Designing a minibinder against ComG operon protein 7

The surface this binder covers on ComG operon protein 7, from Piscibacillus halophilus, is largely polar: one face of a helix, a neighboring strand and nearby loops. The binder is a helical protein of 89 residues.

Target sequence: MLIVSTYVLMVWHTENEHLEHIQLNNQQQTIQNLIETSLHEFYYSLDTLDIQYDEQSINFEYETGVATIYYSLNDEHTLKLKVTIQLSEEPNQIFEHHTHWNV

Starting binder: SSIPDLLARGKKVIAAAKAILDNADKMSDAERRRRTAQGLTDLQKAYADFQARNMTPAEESDPEIRQARFKIGQLLQAHIRLLEQLQAQ

This is the structural model for those sequences.
């Protein structure tokens, strides 16, 4: 009885850790997809924007979350970018991604 | 329609919209307006079909299907907005 109960509890804990890992992986993929899609949309929007040294922002709303892109000229040839992600399912968390593009 | 069929149709209309965006400055105004209007119609239909199709529990639990569903949905939303911007020019 005791040995069987201990084994069942160990299996149960292992399954819970596996489920948490799967959920974290899905969340990371959602964040990555939002970053990639928002930067793609921003790229095609560049011709409509007045790019300046002062930081400006633009929002892109999607089913899974909102991406906000903060952009500014870093120098004559570099656009500094910060992407913040707010997930629809977890709105209290904000995720950040930083990058630079040559312009 | 199955999820793979919806994904394939979504990818096709996204690629067509991207081609309009990439070649907009090489078109006449009339051709650009015609192709943009058609592209918007195609994207909006694909997005509506996407939103109307509920995933089964098996599909919801498949991470590859789930992530592909949301990625293509996001790209549909993005390209709808991009063609709306192009149309407003």
């Amino acid at each position: 009885m005791l040995i069987v109960s201990t084994y069942v509890l160990m299996v149960w804990h292992t399954e819970n850790e596996h489920l948490e890992h799967i959920q974290l992986n899905n969340q990371q993929q959602t964040i990555q997809n939002l970053i990639e899609t928002s930067l793609h949309e921003f790229y095609y929007s560049l011709d409509t924007l007045d790019i300046q040294y002062d930081e400006q922002s633009i929002n892109f709303e999607y089913e899974t979350g909102v991406a906000t892109i903060y952009y500014s000229l870093n120098d004559e040839h570099t656009l500094k970018l910060k992407v913040t992600i707010q997930l629809s399912e977890e709105p209290n968390q904000i995720f950040e991604h930083h990058t630079h593009w040559n312009v | 329609s199955s999820i793979p069929d919806l994904l394939a149709r979504g990818k096709k209309v996204i690629a067509a919209a991207k081609a309009i965006l990439d070649n907009a400055d090489k078109m006449s105004d009339a051709e650009r307006r015609r192709r943009t209007a058609q592209g918007l119609t195609d994207l909006q239909k694909a997005y509506a079909d996407f939103q109307a199709r509920n995933m089964t529990p098996a599909e919801e639990s498949d991470p590859e299907i789930r992530q592909a569903r949301f990625k293509i949905g996001q790209l549909l939303q993005a390209h709808i907005r991009l063609l709306e911007q192009l149309q407003a020019q």

The target helix presents Asn26, Gln29, Thr30, Asn33, Thr37, His40, Glu41 and Tyr44. Beside it lie Glu61 and Tyr62 on the strand, and Glu63, Thr64 and Glu89 in loops. The binder's fourth helix runs along this surface, while its first helix meets Tyr44. All structures and effects on binding here are a model's predictions, not measurements. Each step mutates the incumbent, the best design so far, and is compared with it.

1. Problem: Binder Lys71 packs on target Asn33, and binder His79 packs on and hydrogen-bonds to target His40. With lysine 71 to glutamine and histidine 79 to aspartate, is binding predicted to be tighter?

Solution: Yes, it is modelled as tighter, and both mutations enter the incumbent. Gln71 still packs on Asn33, Asp79 keeps the hydrogen bond, and binder Gln74 shifts its contacts toward target Thr64. A carboxylate may suit His40, which can carry a positive charge, but neither mutation is tested alone.

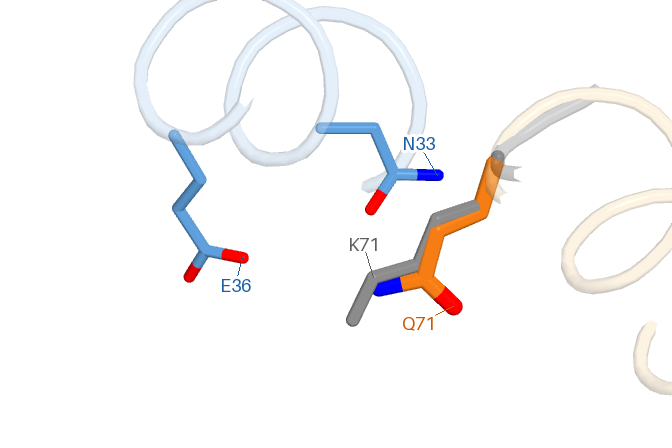
Lysine 71 to glutamine near target Asn33 and Glu36, with the old side chain gray, the new one orange and target residues blue. Each close-up shows one of several predicted models, with close polar atoms joined by dashes; the text goes by what most predictions agree on, which may be fewer bonds.

2. Problem: Binder Gln51 grazes target Glu63, binder Gln77 grazes Glu61 through Glu63, and binder Asp79 bonds to His40. Which way does predicted affinity move with glutamine 51 to arginine, glutamine 77 to arginine and aspartate 79 to histidine?

Solution: Sharply downward. The model cannot place this variant reliably, so no contacts explain the loss. Even beside an acidic patch, these arginines do not make up for whatever the trio disrupts.

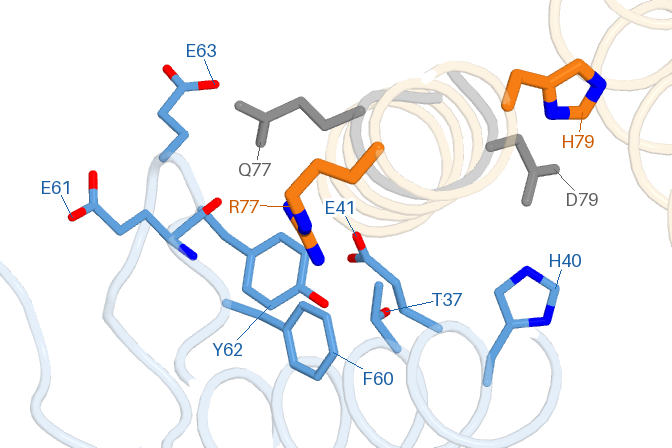
Glutamine 77 to arginine and aspartate 79 to histidine, laid onto the earlier pose near target His40, Tyr62 and Glu63.

3. Problem: Binder Lys18 now only brushes target Tyr44, as binder Gln51 does Glu63. Do lysine 18 to isoleucine and glutamine 51 to lysine reduce predicted affinity?

Solution: No, they leave it about as it is, and the incumbent stays. Ile18 packs on target His40, while Lys51 finds no steady partner. Both positions seem peripheral.

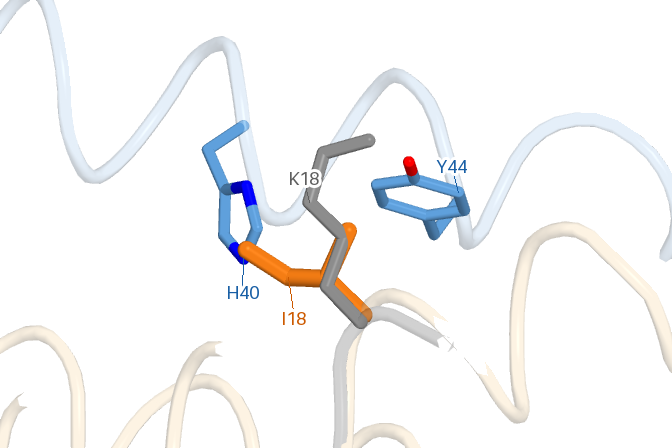
Lysine 18 to isoleucine beside target His40 and Tyr44.

4. Problem: Binder Pro63 skims target Asn26 and Gln29, binder Asp79 bonds to His40, and binder Leu82 packs on Glu41 and Tyr44. Would proline 63 to valine, aspartate 79 to glutamate and leucine 82 to valine give better or worse modelled binding?

Solution: Far worse. Glu79 and Val82 keep the old partners, but binder Asp22 stops packing on Tyr44 and binder Leu75 on His40. Altered side-chain lengths may disturb the fit at this end, although the contacts only partly explain so large a drop.

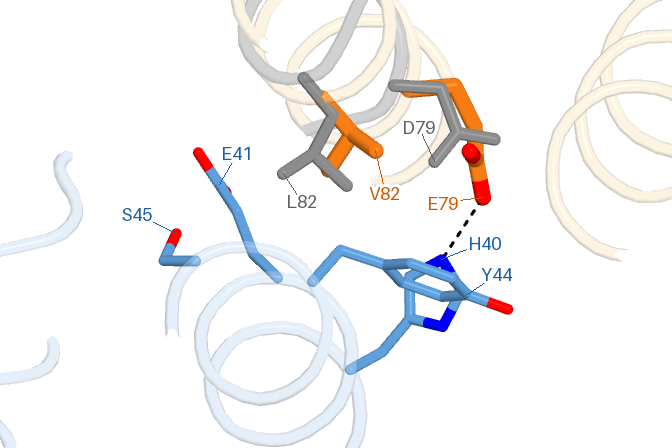
Leucine 82 to valine and aspartate 79 to glutamate near target His40, Glu41 and Tyr44.

5. Problem: Binder Arg66 forms a salt bridge with target Glu89, and binder Gln77 lies lightly against Glu61 through Glu63. Is binding expected to tighten with arginine 66 to glutamate and glutamine 77 to leucine?

Solution: No, it is predicted to be much weaker, and no dependable pose emerges. Glu66 would plausibly repel Glu89, and a leucine side chain cannot hydrogen-bond to the polar groups nearby.

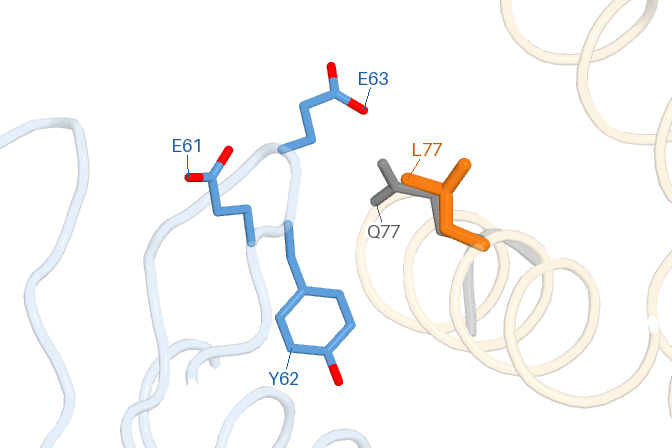
Glutamine 77 to leucine, laid onto the earlier pose beside target Glu61, Tyr62 and Glu63.

6. Problem: Binder Phe50 has no steady target contact, binder Gln51 grazes Glu63, and binder Gln74 packs on Tyr62 and Thr64, hydrogen-bonding to the latter. Where does predicted affinity go with phenylalanine 50 to leucine, glutamine 51 to lysine and glutamine 74 to asparagine?

Solution: Upward, and all three mutations join the incumbent. Asn74 hydrogen-bonds to target Asn33, Thr64 and the Glu63 backbone. Binder Tyr47 now packs on Glu63, and binder Gln77 on Tyr62. The shorter amide may fit better between the target's helix and loop. Leu50 and Lys51 gain no contacts, but their share cannot be separated out.

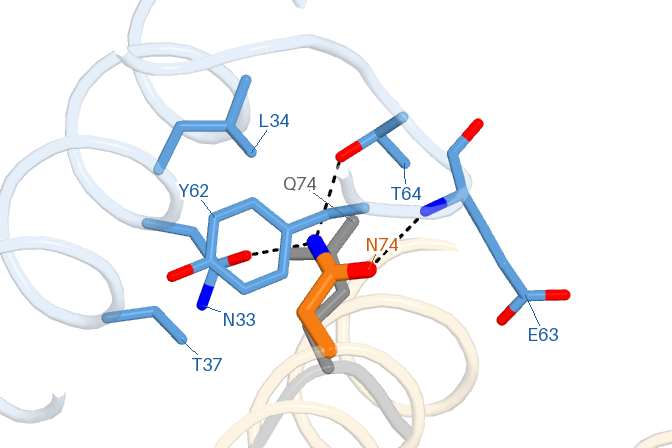
Glutamine 74 to asparagine among target Asn33, Tyr62, Glu63 and Thr64.

7. Problem: Binder Asn74 links target Asn33 to the loop, binder Leu75 packs on Thr37, and binder Leu82 on Glu41 and Tyr44. Do asparagine 74 to glutamine, leucine 75 to methionine and leucine 82 to proline lower computed affinity?

Solution: Yes, greatly, and the model finds no trustworthy pose. Proline lacks the backbone hydrogen that a helix needs, so distortion of the binder's main contact helix is one likely cause.

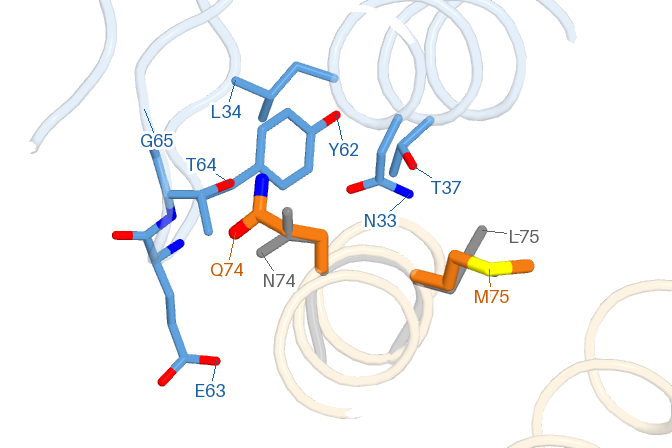
Asparagine 74 to glutamine and leucine 75 to methionine, laid onto the earlier pose near target Asn33, Thr37 and Tyr62.

8. Problem: Binder Asp22 packs on and bonds to target Tyr44, binder Gln71 packs on Asn33, and binder Gly73 just reaches Glu63. Is predicted binding better or worse with aspartate 22 to isoleucine, glutamine 71 to leucine and glycine 73 to arginine?

Solution: Much worse. Ile22 scarcely meets Tyr44, while Leu71 stays on Asn33. Binder Arg73 and Lys51 form salt bridges with Glu63, but those of binder Arg66 and Arg69 disappear. The new charges seem to displace existing pairings.

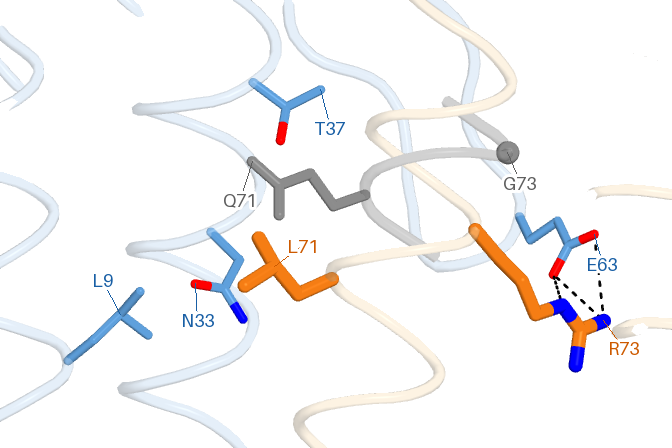
Glutamine 71 to leucine and glycine 73 to arginine near target Asn33, Thr37 and Glu63.

9. Problem: Binder Asp22 bonds to target Tyr44, while binder Arg66 and Arg69 pair with Glu89 and Glu63. Do aspartate 22 to tryptophan, arginine 66 to asparagine and arginine 69 to lysine tighten modelled binding?

Solution: No, predicted binding is weaker. Trp22 only brushes Tyr43 and Tyr44, and neither Asn66 nor Lys69 holds a partner. Binder Lys51 picks up Glu63, which apparently cannot offset the lost polar links.

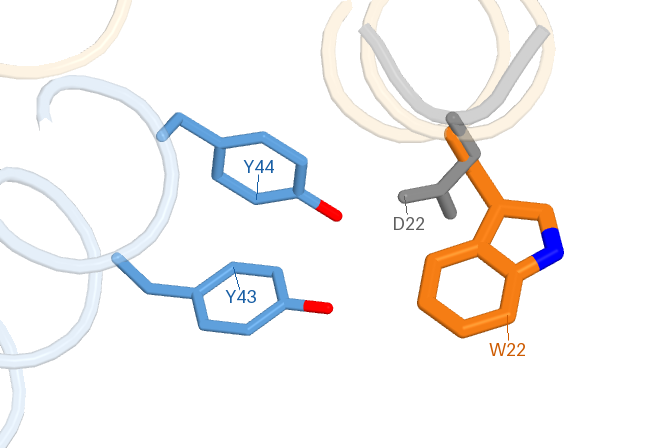
Aspartate 22 to tryptophan beside target Tyr43 and Tyr44.

10. Problem: Binder Tyr47 rests on target Glu63, and binder Leu82 on Glu41 and Tyr44. In which direction do tyrosine 47 to glycine and leucine 82 to methionine move expected affinity?

Solution: Downward. Gly47 loses its contact and may loosen the binder's second helix. Met82 additionally reaches His40, but binder Asp79 loses its hydrogen bond there, perhaps through crowding, and binder Asp22 stops packing on Tyr44.

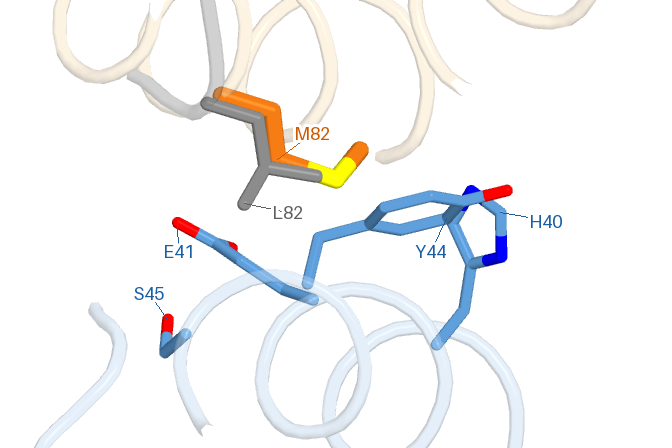
Leucine 82 to methionine near target His40, Glu41 and Tyr44.

11. Problem: Binder Phe70 covers target Glu63 and Thr64, binder Gln71 packs on Asn33, and binder Asp79 bonds to His40. Do phenylalanine 70 to lysine, glutamine 71 to leucine and aspartate 79 to serine reduce predicted affinity?

Solution: Yes, by a lot, and the pose shifts. Lys70 packs only on Thr64, Leu71 remains on Asn33, Ser79 loses His40, and binder Arg66 parts from Glu89. A flexible lysine probably seats the loop less well than a flat ring.

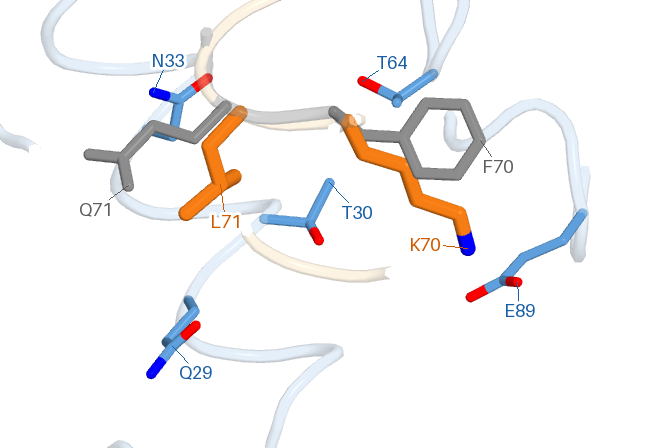
Phenylalanine 70 to lysine and glutamine 71 to leucine near target Asn33, Thr64 and Glu89, with the old binder laid onto the new pose.

12. Problem: Binder Tyr47 packs on target Glu63, and binder Leu75 on Thr37. Would tyrosine 47 to isoleucine and leucine 75 to lysine be predicted to bind better or worse?

Solution: Neither; the result is about the same, and the incumbent stands. Ile47 has no steady contact, and Lys75 packs on His40 instead of Thr37. This suggests that Tyr47's contact is dispensable and that position 75 has some latitude.

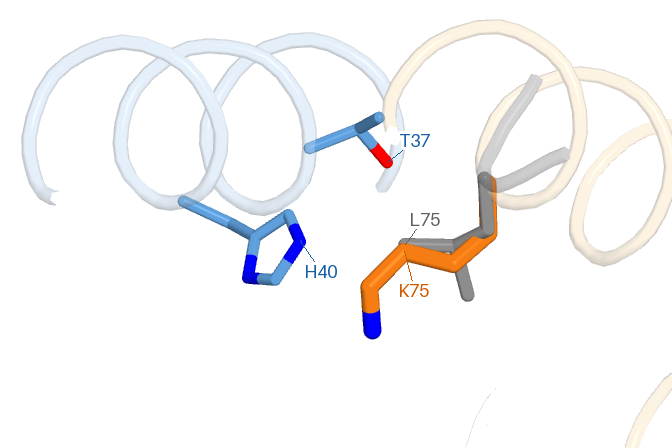
Leucine 75 to lysine near target Thr37 and His40.

13. Problem: Binder Leu21 packs on target Tyr44, binder Tyr47 on Glu63, and binder Phe70 on Glu63 and Thr64. Is computed binding tighter with leucine 21 to alanine, tyrosine 47 to phenylalanine and phenylalanine 70 to glycine?

Solution: No, it is predicted to be far weaker. Ala21 still meets Tyr44, Phe47 loses Glu63, and Gly70 hardly reaches the target. Removing the ring at 70 is a likely cause, since glycine leaves a gap and favors helices poorly.

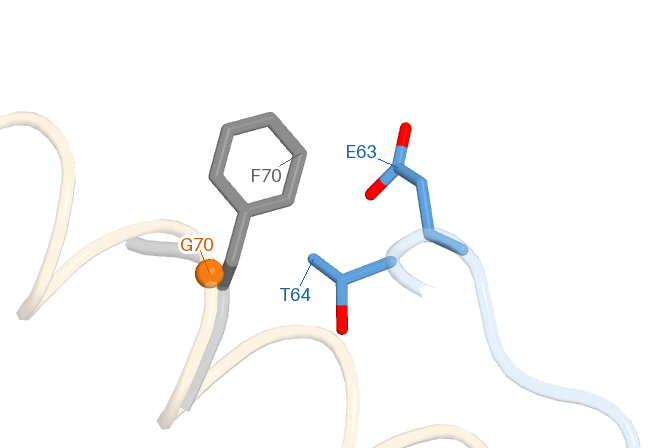
Phenylalanine 70 to glycine beside target Glu63 and Thr64.

14. Problem: Binder Gln67 bonds to target Thr30 and the Asn26 backbone, binder Arg69 pairs with Glu63, and binder Leu82 packs on Glu41 and Tyr44. How does predicted affinity move with glutamine 67 to asparagine, arginine 69 to serine and leucine 82 to phenylalanine?

Solution: Steeply downward, leaving no reliable pose to inspect. The shorter polar side chains may fall short of their partners, and the ring may fit poorly at 82.

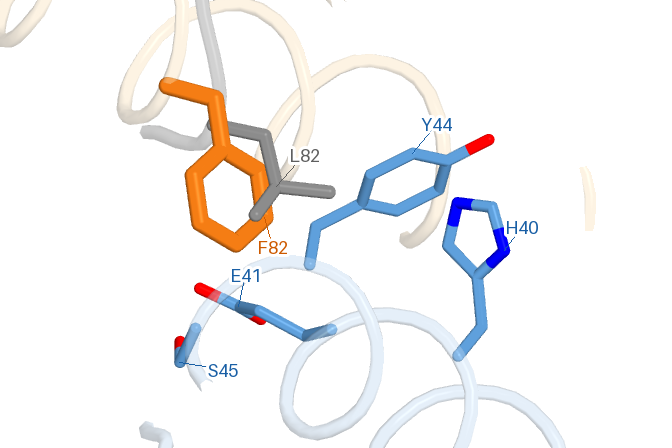
Leucine 82 to phenylalanine near target His40, Glu41 and Tyr44.

15. Problem: Binder Leu21 and Leu82 both pack on target Tyr44, Leu82 also meets Glu41, and binder Gln67 bonds to Asn26 and Thr30. Do leucine 21 to valine, glutamine 67 to glutamate and leucine 82 to glutamine cut modelled affinity?

Solution: Yes, substantially. Val21 and Gln82 keep Tyr44, but the latter leaves Glu41, and binder Asp79 loses its bond to His40. Glu67 bonds to Gln29 instead of its old partners, plausibly because a carboxylate cannot donate hydrogen bonds as an amide does.

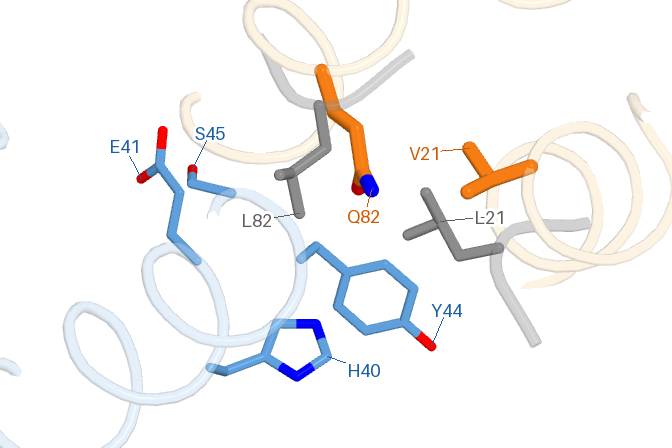
Leucine 82 to glutamine and leucine 21 to valine near target His40, Glu41 and Tyr44.

16. Problem: Binder Leu21 packs on target Tyr44, and binder Gly73 lies just within reach of Glu63. Is predicted binding better or worse with leucine 21 to valine and glycine 73 to alanine?

Solution: Worse. Both positions keep their contacts and binder Tyr47 gains a hydrogen bond to Glu63, so the contacts do not explain the decline.

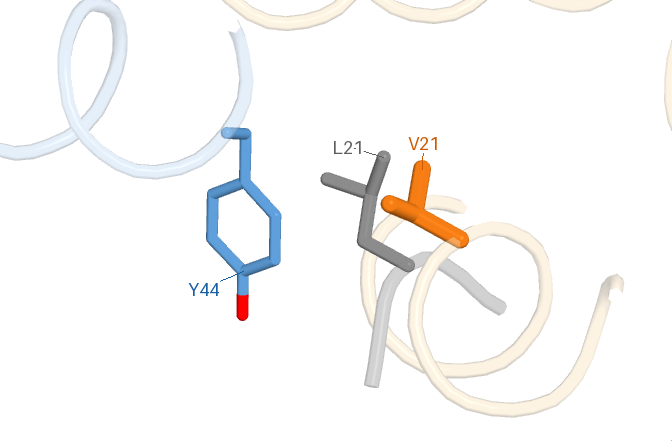
Leucine 21 to valine beside target Tyr44.

The best design is the incumbent from step 6, carrying Leu50, Lys51, Gln71, Asn74 and Asp79. It is predicted to bind far better than the start, with a confidently modelled interface.

Final binder: SSIPDLLARGKKVIAAAKAILDNADKMSDAERRRRTAQGLTDLQKAYADLKARNMTPAEESDPEIRQARFQIGNLLQADIRLLEQLQAQ

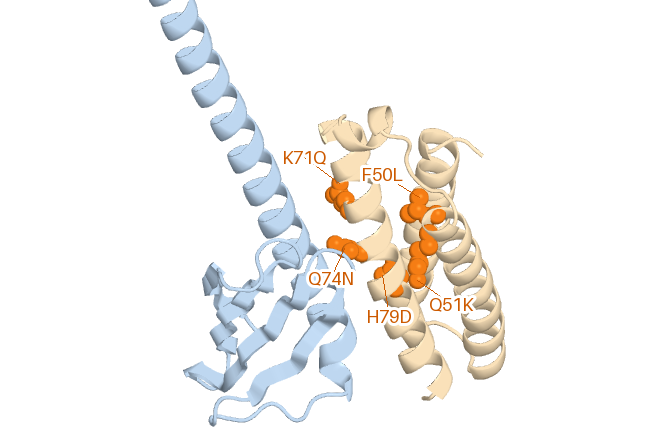
The final complex, with the target pale blue, the binder pale orange and side chains that differ from the start as orange spheres.

Because the mutations come in groups, preferences at single positions remain inferences. The predictions favor a fourth helix that matches this polar surface closely. Binder Arg66 and Arg69 pair with target Glu89 and Glu63, and the unmutated Arg81 pairs with Glu41. Amides serve at 67, 71, 74 and 77, with the short Asn74 linking the target's helix and loop, while Asp79 bonds to His40. Nonpolar packing is favored from binder Phe70 on Glu63 and Thr64, and from Leu21 and Leu82 on Tyr44, where Asp22 adds a hydrogen bond. Binder positions 18, 47, 51 and 75 appear more forgiving.

The predictions disfavor giving up the arginine salt bridges, the ring at 70 or either leucine on Tyr44. They also argue against hydrophobic replacements at 22, 71 and 77, new glycines or prolines within helices, and crowding more arginines around Glu63.